Interviewer: How does a binder grip a surface where small hydrophobic patches and exposed backbone lie between charged loops? Our target is a bacterial protein annotated as NAD(P)H-quinone oxidoreductase subunit I, chloroplastic.

Target sequence: MVSTKKVVLHFPREAAERPVVCDLALRFGLTFNILRASISPHHEGLMVLEIIGENTKNEEGLKYLQEKGVEIQPLSQDIKKNDQRCIDCGSCLGVCPTSALYMDKTSYRVIFEESKCIACELCVLACPTRAMEALF

Starting minibinder, 93 residues: GRYLREAFKEYLKFFERHEERLLRYYAENPSQKMTLKLLYLMRVFLEASSFEEVEKEAEKVLKEVLEKAPEDEKKYVRRVFEKLLKEMKENFQ

Structure prediction before any mutation:
């Protein structure tokens, strides 16, 4: 059964020098879409992938990446928005890969649509007042 | 608290790390350009000796943003600054 899995990959600087992502296809027969990437030869990297393949092969491929030094972000159970801390600055809108975060054009409030969230936690880092929280 | 100081430091690192992408996003979404001014205030907060310094700089920056803001966005701009200053005041220690 072919399925889709969304994951966040953190590349330490050392892991970015190895051909590890291409091995998902070469070794495990997986294909993938890149939903977001921030890769630089002088900095740690980040990638959000949508991996397409059989569930067992998906898990084998992720284990392989971990063995090669790629950090797979632990799955959070939930991402939560603390409306009291939110200042509606909109910084998180620039990083959300699924548009789960958007701004209401009438009220200018930041809205979080949980059903679109893949729990990647990018918005946690992008929030200056820590209004976006990860629950594990 | 320390939570806000740590949050601001990590946010500034995050912005620096992703600067090119975020600047392109803000160019496409002008209502979000205020965020650059908020980054300045975060630096002021981290370096200030008193909260009065933060308030003084915030008033100056707010005036600059309001002068350029469309009339229908001025309430929104004021609300963001008020919320940020409230968090800063409660956590200045």
């Amino acid at each position: 059964m072919v399925s889709t899995k969304k994951v966040v990959l953190h590349f330490p600087r050392e892991a970015a020098e190895r051909p590890v992502v291409c091995d998902l296809a070469l070794r495990f027969g997986l294909t993938f879409n890149i939903l977001r990437a921030s890769i630089s030869p002088h900095h740690e990297g980040l990638m959000v992938l949508e991996i397409i393949g059989e569930n067992t092969k998906n898990e084998e491929g992720l284990k392989y990446l971990q063995e090669k030094g790629v950090e797979i972000q632990p799955l959070s159970q939930d991402i939560k928005k603390n409306d009291q801390r939110c200042i509606d600055c909109g910084s998180c809108l620039g990083v959300c890969p699924t548009s789960a975060l958007y701004m209401d054009k009438t009220s200018y409030r930041v809205i979080f649509e949980e059903s679109k969230c893949i729990a990647c936690e990018l918005c946690v880092l992008a929030c200056p007042t820590r209004a976006m929280e990860a629950l594990f | 608290g320390r939570y806000l100081r740590e949050a601001f430091k990590e946010y500034l690192k995050f912005f620096e790390r992703h600067e090119e992408r975020l600047l392109r996003y803000y160019a496409e979404n002008p209502s979000q350009k205020m965020t650059l001014k908020l980054l300045y205030l975060m630096r002021v907060f981290l370096e200030a000796s008193s909260f009065e310094e933060v308030e003084k700089e915030a008033e100056k920056v707010l005036k600059e943003v309001l002068e350029k803001a469309p009339e229908d966005e001025k309430k929104y701009v004021r609300r963001v600054f008020e919320k940020l200053l409230k968090e800063m005041k409660e956590n200045f220690q």

Designer: It has to match both shape and charge. All structures and outcomes here are computed predictions, with no assay behind them.

Interviewer: Take Y11F+E87M. Binder Tyr11, on helix 1, hydrogen-bonds to target Ser91; Glu87, on helix 4, grazes target Thr129. Does this hurt or help?

Designer: It helps predicted binding, and both swaps stay. Phe11 loses the bond but still lies against target Ser91, Ala126 and Pro128, while Met87 meets target Arg85 and Thr129. Better nonpolar packing may explain it, though neither swap is isolated.

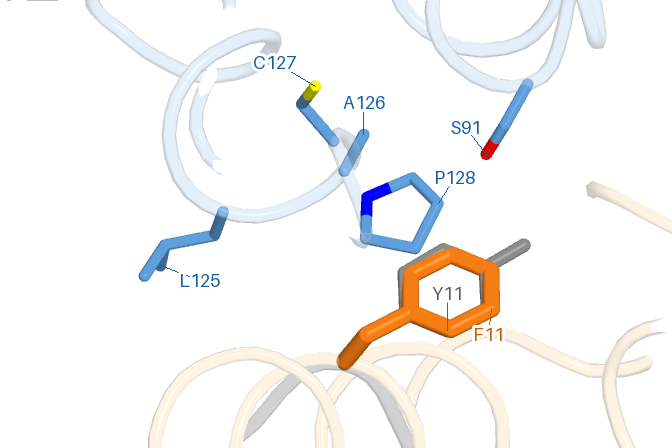
Y11F near target Ser91, Ala126 and Pro128, with the old side chain gray, the new orange and target residues blue. The close-ups each come from a single predicted structure, whose polar contacts are dashed; a bond that most other predictions lack is treated as absent in the text.

Interviewer: In L4K+A7I+F14L, binder Leu4 touches target Thr129, Ala7 target Arg130, and Phe14 target Val95, Leu125 and Ala126. Is it an improvement on the best design so far?

Designer: No, a large predicted step backward. Ile7 keeps its partner, Lys4 has no lasting contact, and Leu14 retains only target Leu125. Binder Arg21 also loses backbone hydrogen bonds. Reduced hydrophobic coverage probably outweighs new contacts elsewhere.

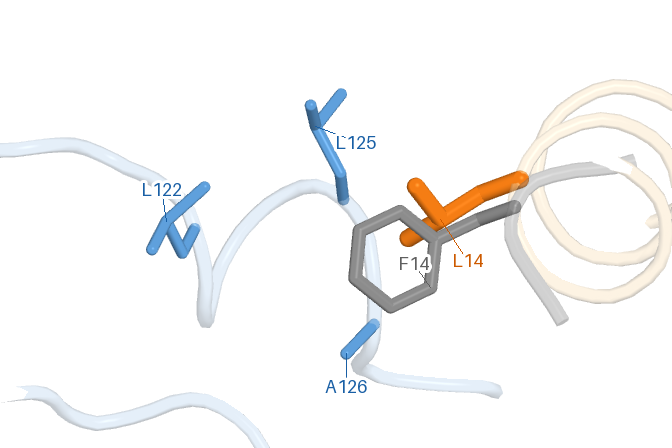
F14L near target Leu122, Leu125 and Ala126, with the old binder laid onto the new pose.

Interviewer: F14L+R79I pairs that Phe14 swap with one at binder Arg79, which salt-bridges target Asp88 and bonds to the backbone of target Ser107 and Tyr108. What happens to affinity?

Designer: Predicted affinity falls sharply, leaving no reliable bound arrangement to inspect. Perhaps weakening a hydrophobic anchor and a polar one together is too much.

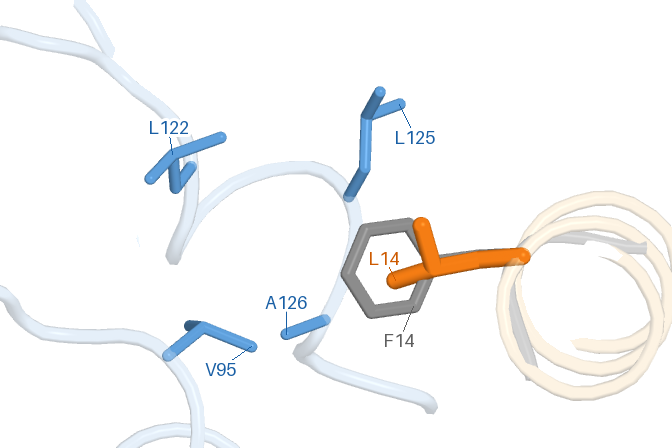
F14L laid onto the earlier design's pose, near target Val95, Leu125 and Ala126.

Interviewer: Binder Met42, on helix 2, rests on target Pro128, and Val80 on target Ile87. Would M42W+V80H hold more firmly?

Designer: No, far less firmly in the prediction, which cannot place the binder with confidence. Both replacements are larger, so crowding is one guess.

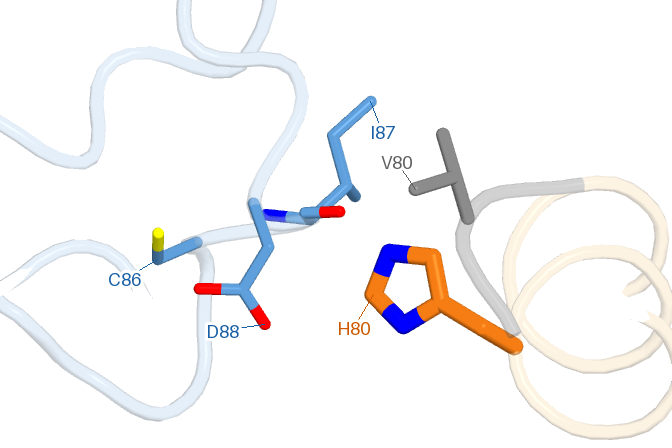
V80H laid onto the earlier design's pose, near target Cys86, Ile87 and Asp88.

Interviewer: Binder Arg21 bonds to the backbone of target Gly94 and Val95. Tyr76 bonds to that of target Asp88 and touches target Met103 and Tyr108. Does binding survive R21L+Y76D intact?

Designer: No, predicted binding weakens greatly, and the pose is uncertain. Leucine cannot make those bonds, and aspartate may repel target Asp88.

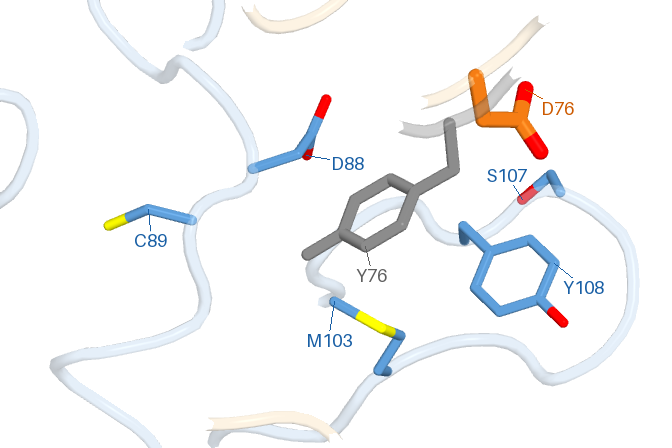
Y76D laid onto the earlier design's pose, near target Asp88, Met103 and Tyr108.

Interviewer: R21K+M42L+E73L changes binder Arg21 and Met42 again, plus Glu73, which touches target Tyr108. Does it hurt or help?

Designer: Neither, by prediction, so it is not kept. Leu73 retains its contact, while Lys21 only brushes target Gly94, and Leu42 target Pro128. The original contacts at those two positions may be dispensable.

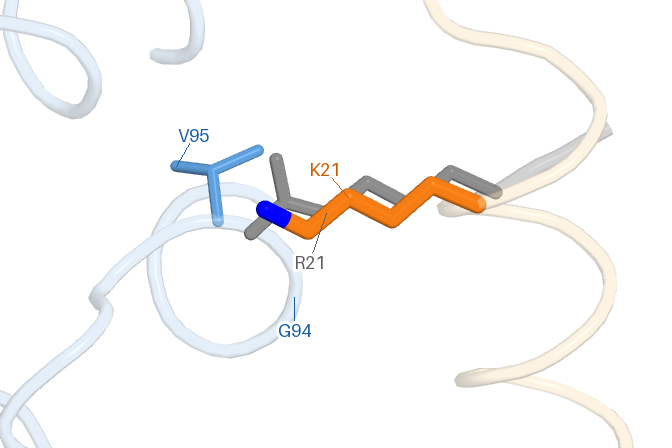
R21K beside target Gly94 and Val95.

Interviewer: Binder Glu10 salt-bridges target Arg130, Leu22 touches target Gly94, and Ser31 has no regular partner. Is E10D+L22Y+S31F an improvement?

Designer: Yes, a predicted improvement, and all three carry forward. Asp10 keeps the bridge. Tyr22 hydrogen-bonds to the side chain and backbone of target Ser91, and Phe31, on helix 2, reaches target Met103 and Tyr108. Either ring could contribute by covering more surface.

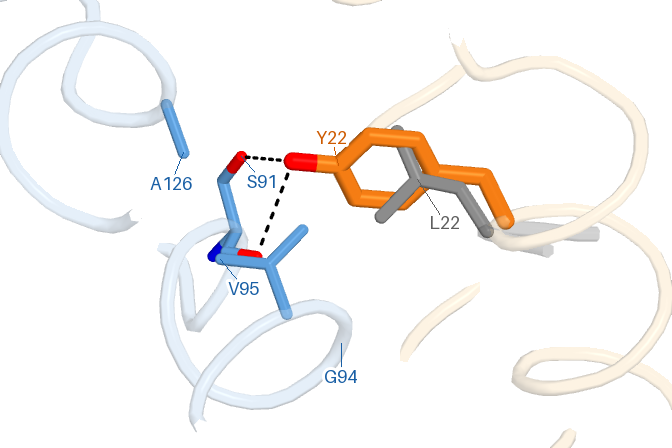
L22Y near target Ser91, Gly94 and Val95, with the old binder laid onto the new pose.

Interviewer: Binder Ala7 and Asp10 both contact target Arg130. What happens to affinity with A7L+D10P?

Designer: Computed affinity falls steeply. Leu7 still touches that arginine, but the salt bridge disappears, and binder Phe8 leaves target Pro128. Proline lacks a backbone hydrogen-bond donor and may also distort helix 1.

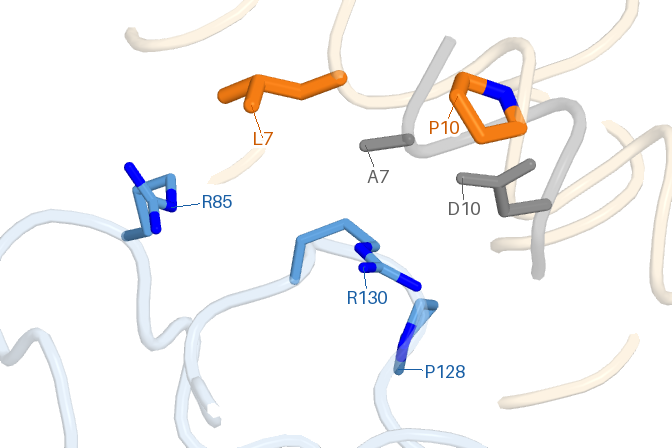
A7L+D10P near target Arg85, Pro128 and Arg130.

Interviewer: Binder Tyr25 covers target Leu93 and Gly94, Leu38 skims target Cys89, and Leu84 meets target Ile87. Would Y25G+L38N+L84V grip more firmly?

Designer: No, it is expected to grip much less firmly. Val84 keeps its partner, but Gly25 and Asn38 have none, and binder Tyr22 loses its bond to the target backbone. Glycine removes a ring and may loosen the helix.

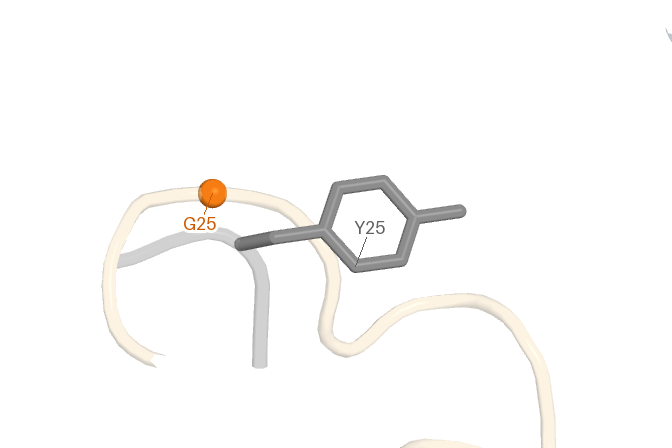
Y25G, with the old binder laid onto the new pose and no target residue close enough to draw.

Interviewer: Binder Tyr3 hydrogen-bonds to target Arg85, His18 grazes target His10 and Glu44, and Tyr76 still bonds to target Asp88. Does binding survive Y3L+H18F+Y76F intact?

Designer: No, modelled binding weakens. Leu3 and Phe18 make only glancing contact, and Phe76 keeps target Met103 and Tyr108 but loses Asp88. The missing hydroxyls may matter, despite new bonds from binder Arg21.

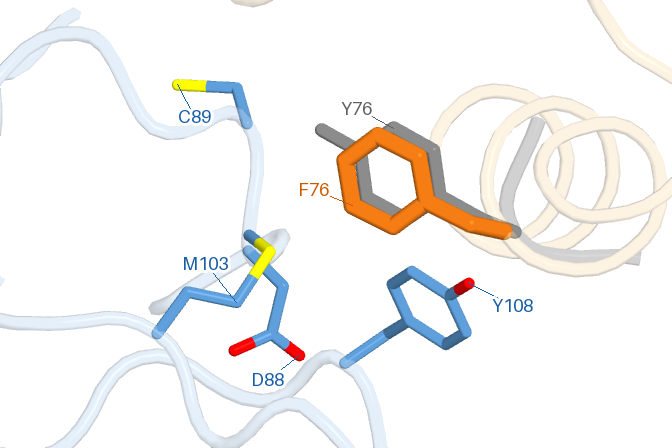
Y76F near target Asp88, Met103 and Tyr108.

Interviewer: Y3W+V80D+M87S changes binder Tyr3 again, Val80, now against target Cys89, and Met87, against target Arg85 and Thr129. Does this round hurt or help?

Designer: It hurts predicted binding badly. Trp3 lies against target Arg85 and Thr129, but Ser87 loses contact. Asp80 sits near target Asp88, from which binder Tyr76 detaches. Charge repulsion plausibly contributes.

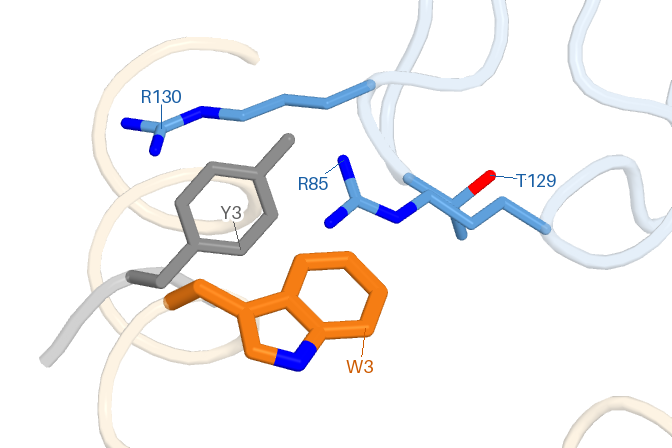
Y3W near target Arg85, Thr129 and Arg130.

Interviewer: Binder Glu19 has no stable contact, Tyr22 bonds to target Ser91, and Tyr25 covers target Leu93 and Gly94. Is E19T+Y22F+Y25F an improvement?

Designer: No, it is predicted to be roughly equal, and is set aside. Thr19 stays unengaged, Phe25 keeps its partners, and Phe22 touches target Val95 without the serine bonds. The rings seem to matter more than their hydroxyls here.

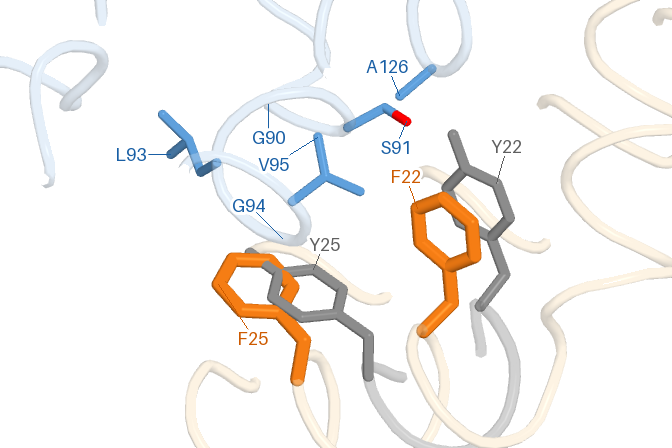
Y22F+Y25F near target Ser91, Leu93, Gly94 and Val95.

Interviewer: Binder Arg17 salt-bridges target Glu71, Asp72 brushes target Tyr108, and Met87 meets target Arg85 and Thr129. What does R17K+D72E+M87L do to affinity?

Designer: Predicted affinity holds steady, so the best design so far stands. Lys17 loses the bridge, while Glu72 and Leu87 reproduce the old contacts. That bridge seems peripheral, and leucine an adequate substitute for methionine.

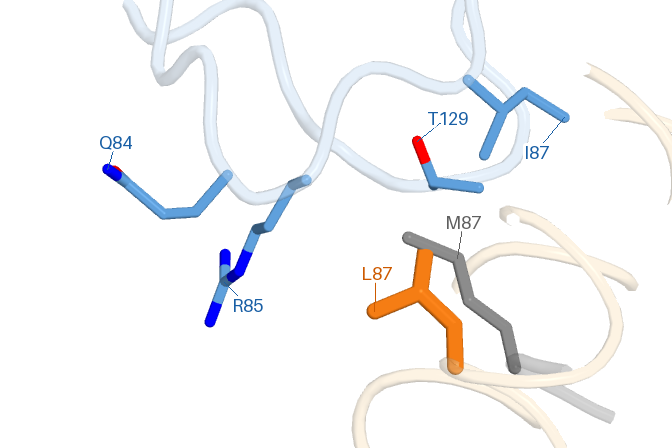
M87L near target Arg85, Ile87 and Thr129.

Interviewer: Y25F+Q32F+M34Q revisits binder Tyr25. Binder Gln32 lightly touches target Cys89, Gly90, Leu93 and Met103, and Met34 has no consistent partner. Would this hold more firmly?

Designer: Yes, more firmly by prediction, and all three swaps stay. Phe32 settles onto the patch glutamine only skimmed, Phe25 keeps its contacts, and Gln34 remains unengaged. A ring on that largely nonpolar patch is an appealing explanation, but no variant isolates it.

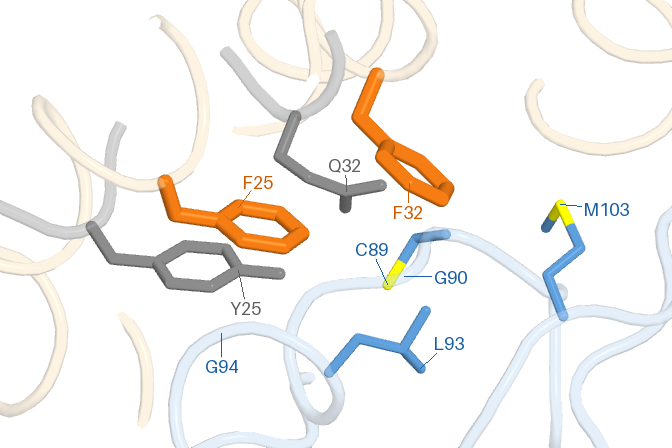
Q32F+Y25F near target Cys89, Gly90, Leu93, Gly94 and Met103.

Interviewer: Binder Phe8 rests on target Pro128, Glu73 now lacks a partner, and Val80 touches target Ile87 and Cys89. Does binding survive F8M+E73Q+V80T intact?

Designer: Yes, predicted binding is intact but no better, so nothing is kept. Met8 retains its contact, Gln73 grazes target Tyr108, and Thr80 bonds to the backbone of target Ile87. Binder Lys83 trades its bridge to target Asp88 for backbone bonds, so gains and losses may cancel.

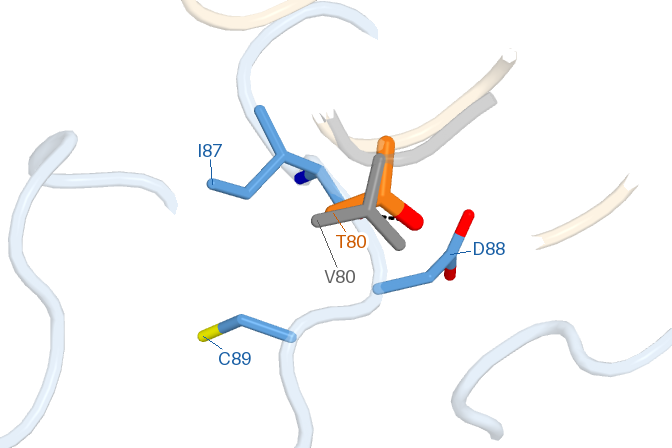
V80T near target Ile87, Asp88 and Cys89.

Interviewer: Binder Leu4 skims target Pro128 and Thr129, Phe14 covers target Val95, Leu125 and Ala126, and Arg79 bridges to target Asp88. Does L4Q+F14W+R79M hurt or help?

Designer: It hurts predicted binding. Gln4 gains hydrogen bonds to target Arg85 and the Pro128 backbone, but Trp14 misses target Val95. Met79 touches target Asp88 and Tyr108 without arginine's bridge or backbone bonds. Those losses probably outweigh the gains.

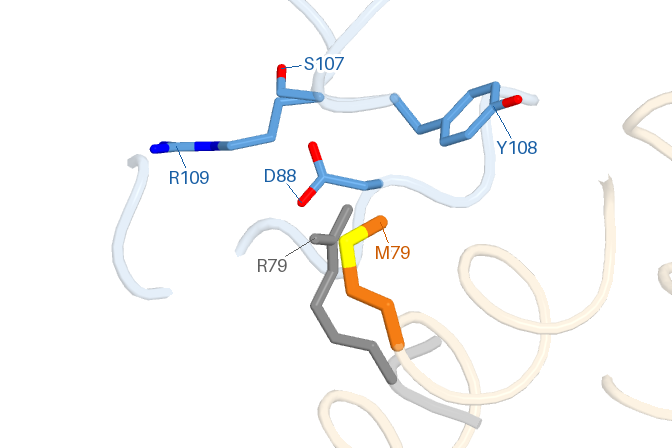
R79M near target Asp88, Ser107, Tyr108 and Arg109.

Interviewer: Which design is best overall?

Designer: The one carrying E10D+Y11F+L22Y+Y25F+S31F+Q32F+M34Q+E87M. It is predicted to bind far better than the start, with a confidently modelled interface.

Final sequence: GRYLREAFKDFLKFFERHEERYLRFYAENPFFKQTLKLLYLMRVFLEASSFEEVEKEAEKVLKEVLEKAPEDEKKYVRRVFEKLLKMMKENFQ

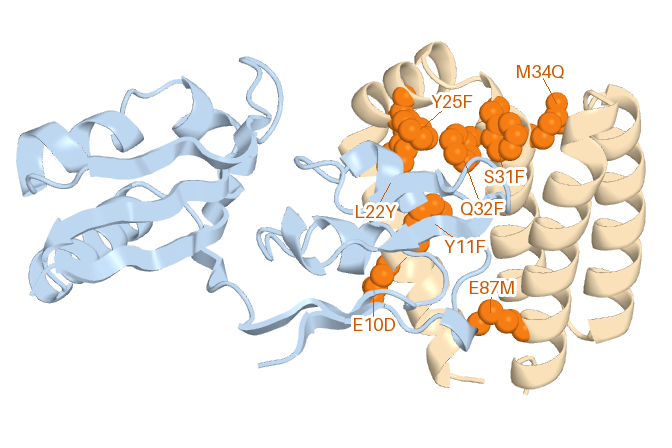
The final complex, with the target pale blue, the binder pale orange and side chains that differ from the start as orange spheres.

Interviewer: What does this target want from a binder?

Designer: The swaps come in groups, so individual preferences are inferred. The predictions favor broad aromatic coverage: binder Phe11 and Phe14 around target Ala126, rings at binder positions 22 and 25 along target Ser91 to Val95, and binder Phe31 and Phe32 around target Met103.

They also favor polar partners for the charged loops: an acid at binder position 10 for target Arg130, and binder Tyr76 and Arg79 for target Asp88 and nearby backbone. Binder position 80 suits compact valine or threonine, and 87 methionine or leucine.

They disfavor acids near target Asp88, proline or glycine within helix 1, leucine or tryptophan at binder position 14, and extra bulk at binder positions 42 and 80 together.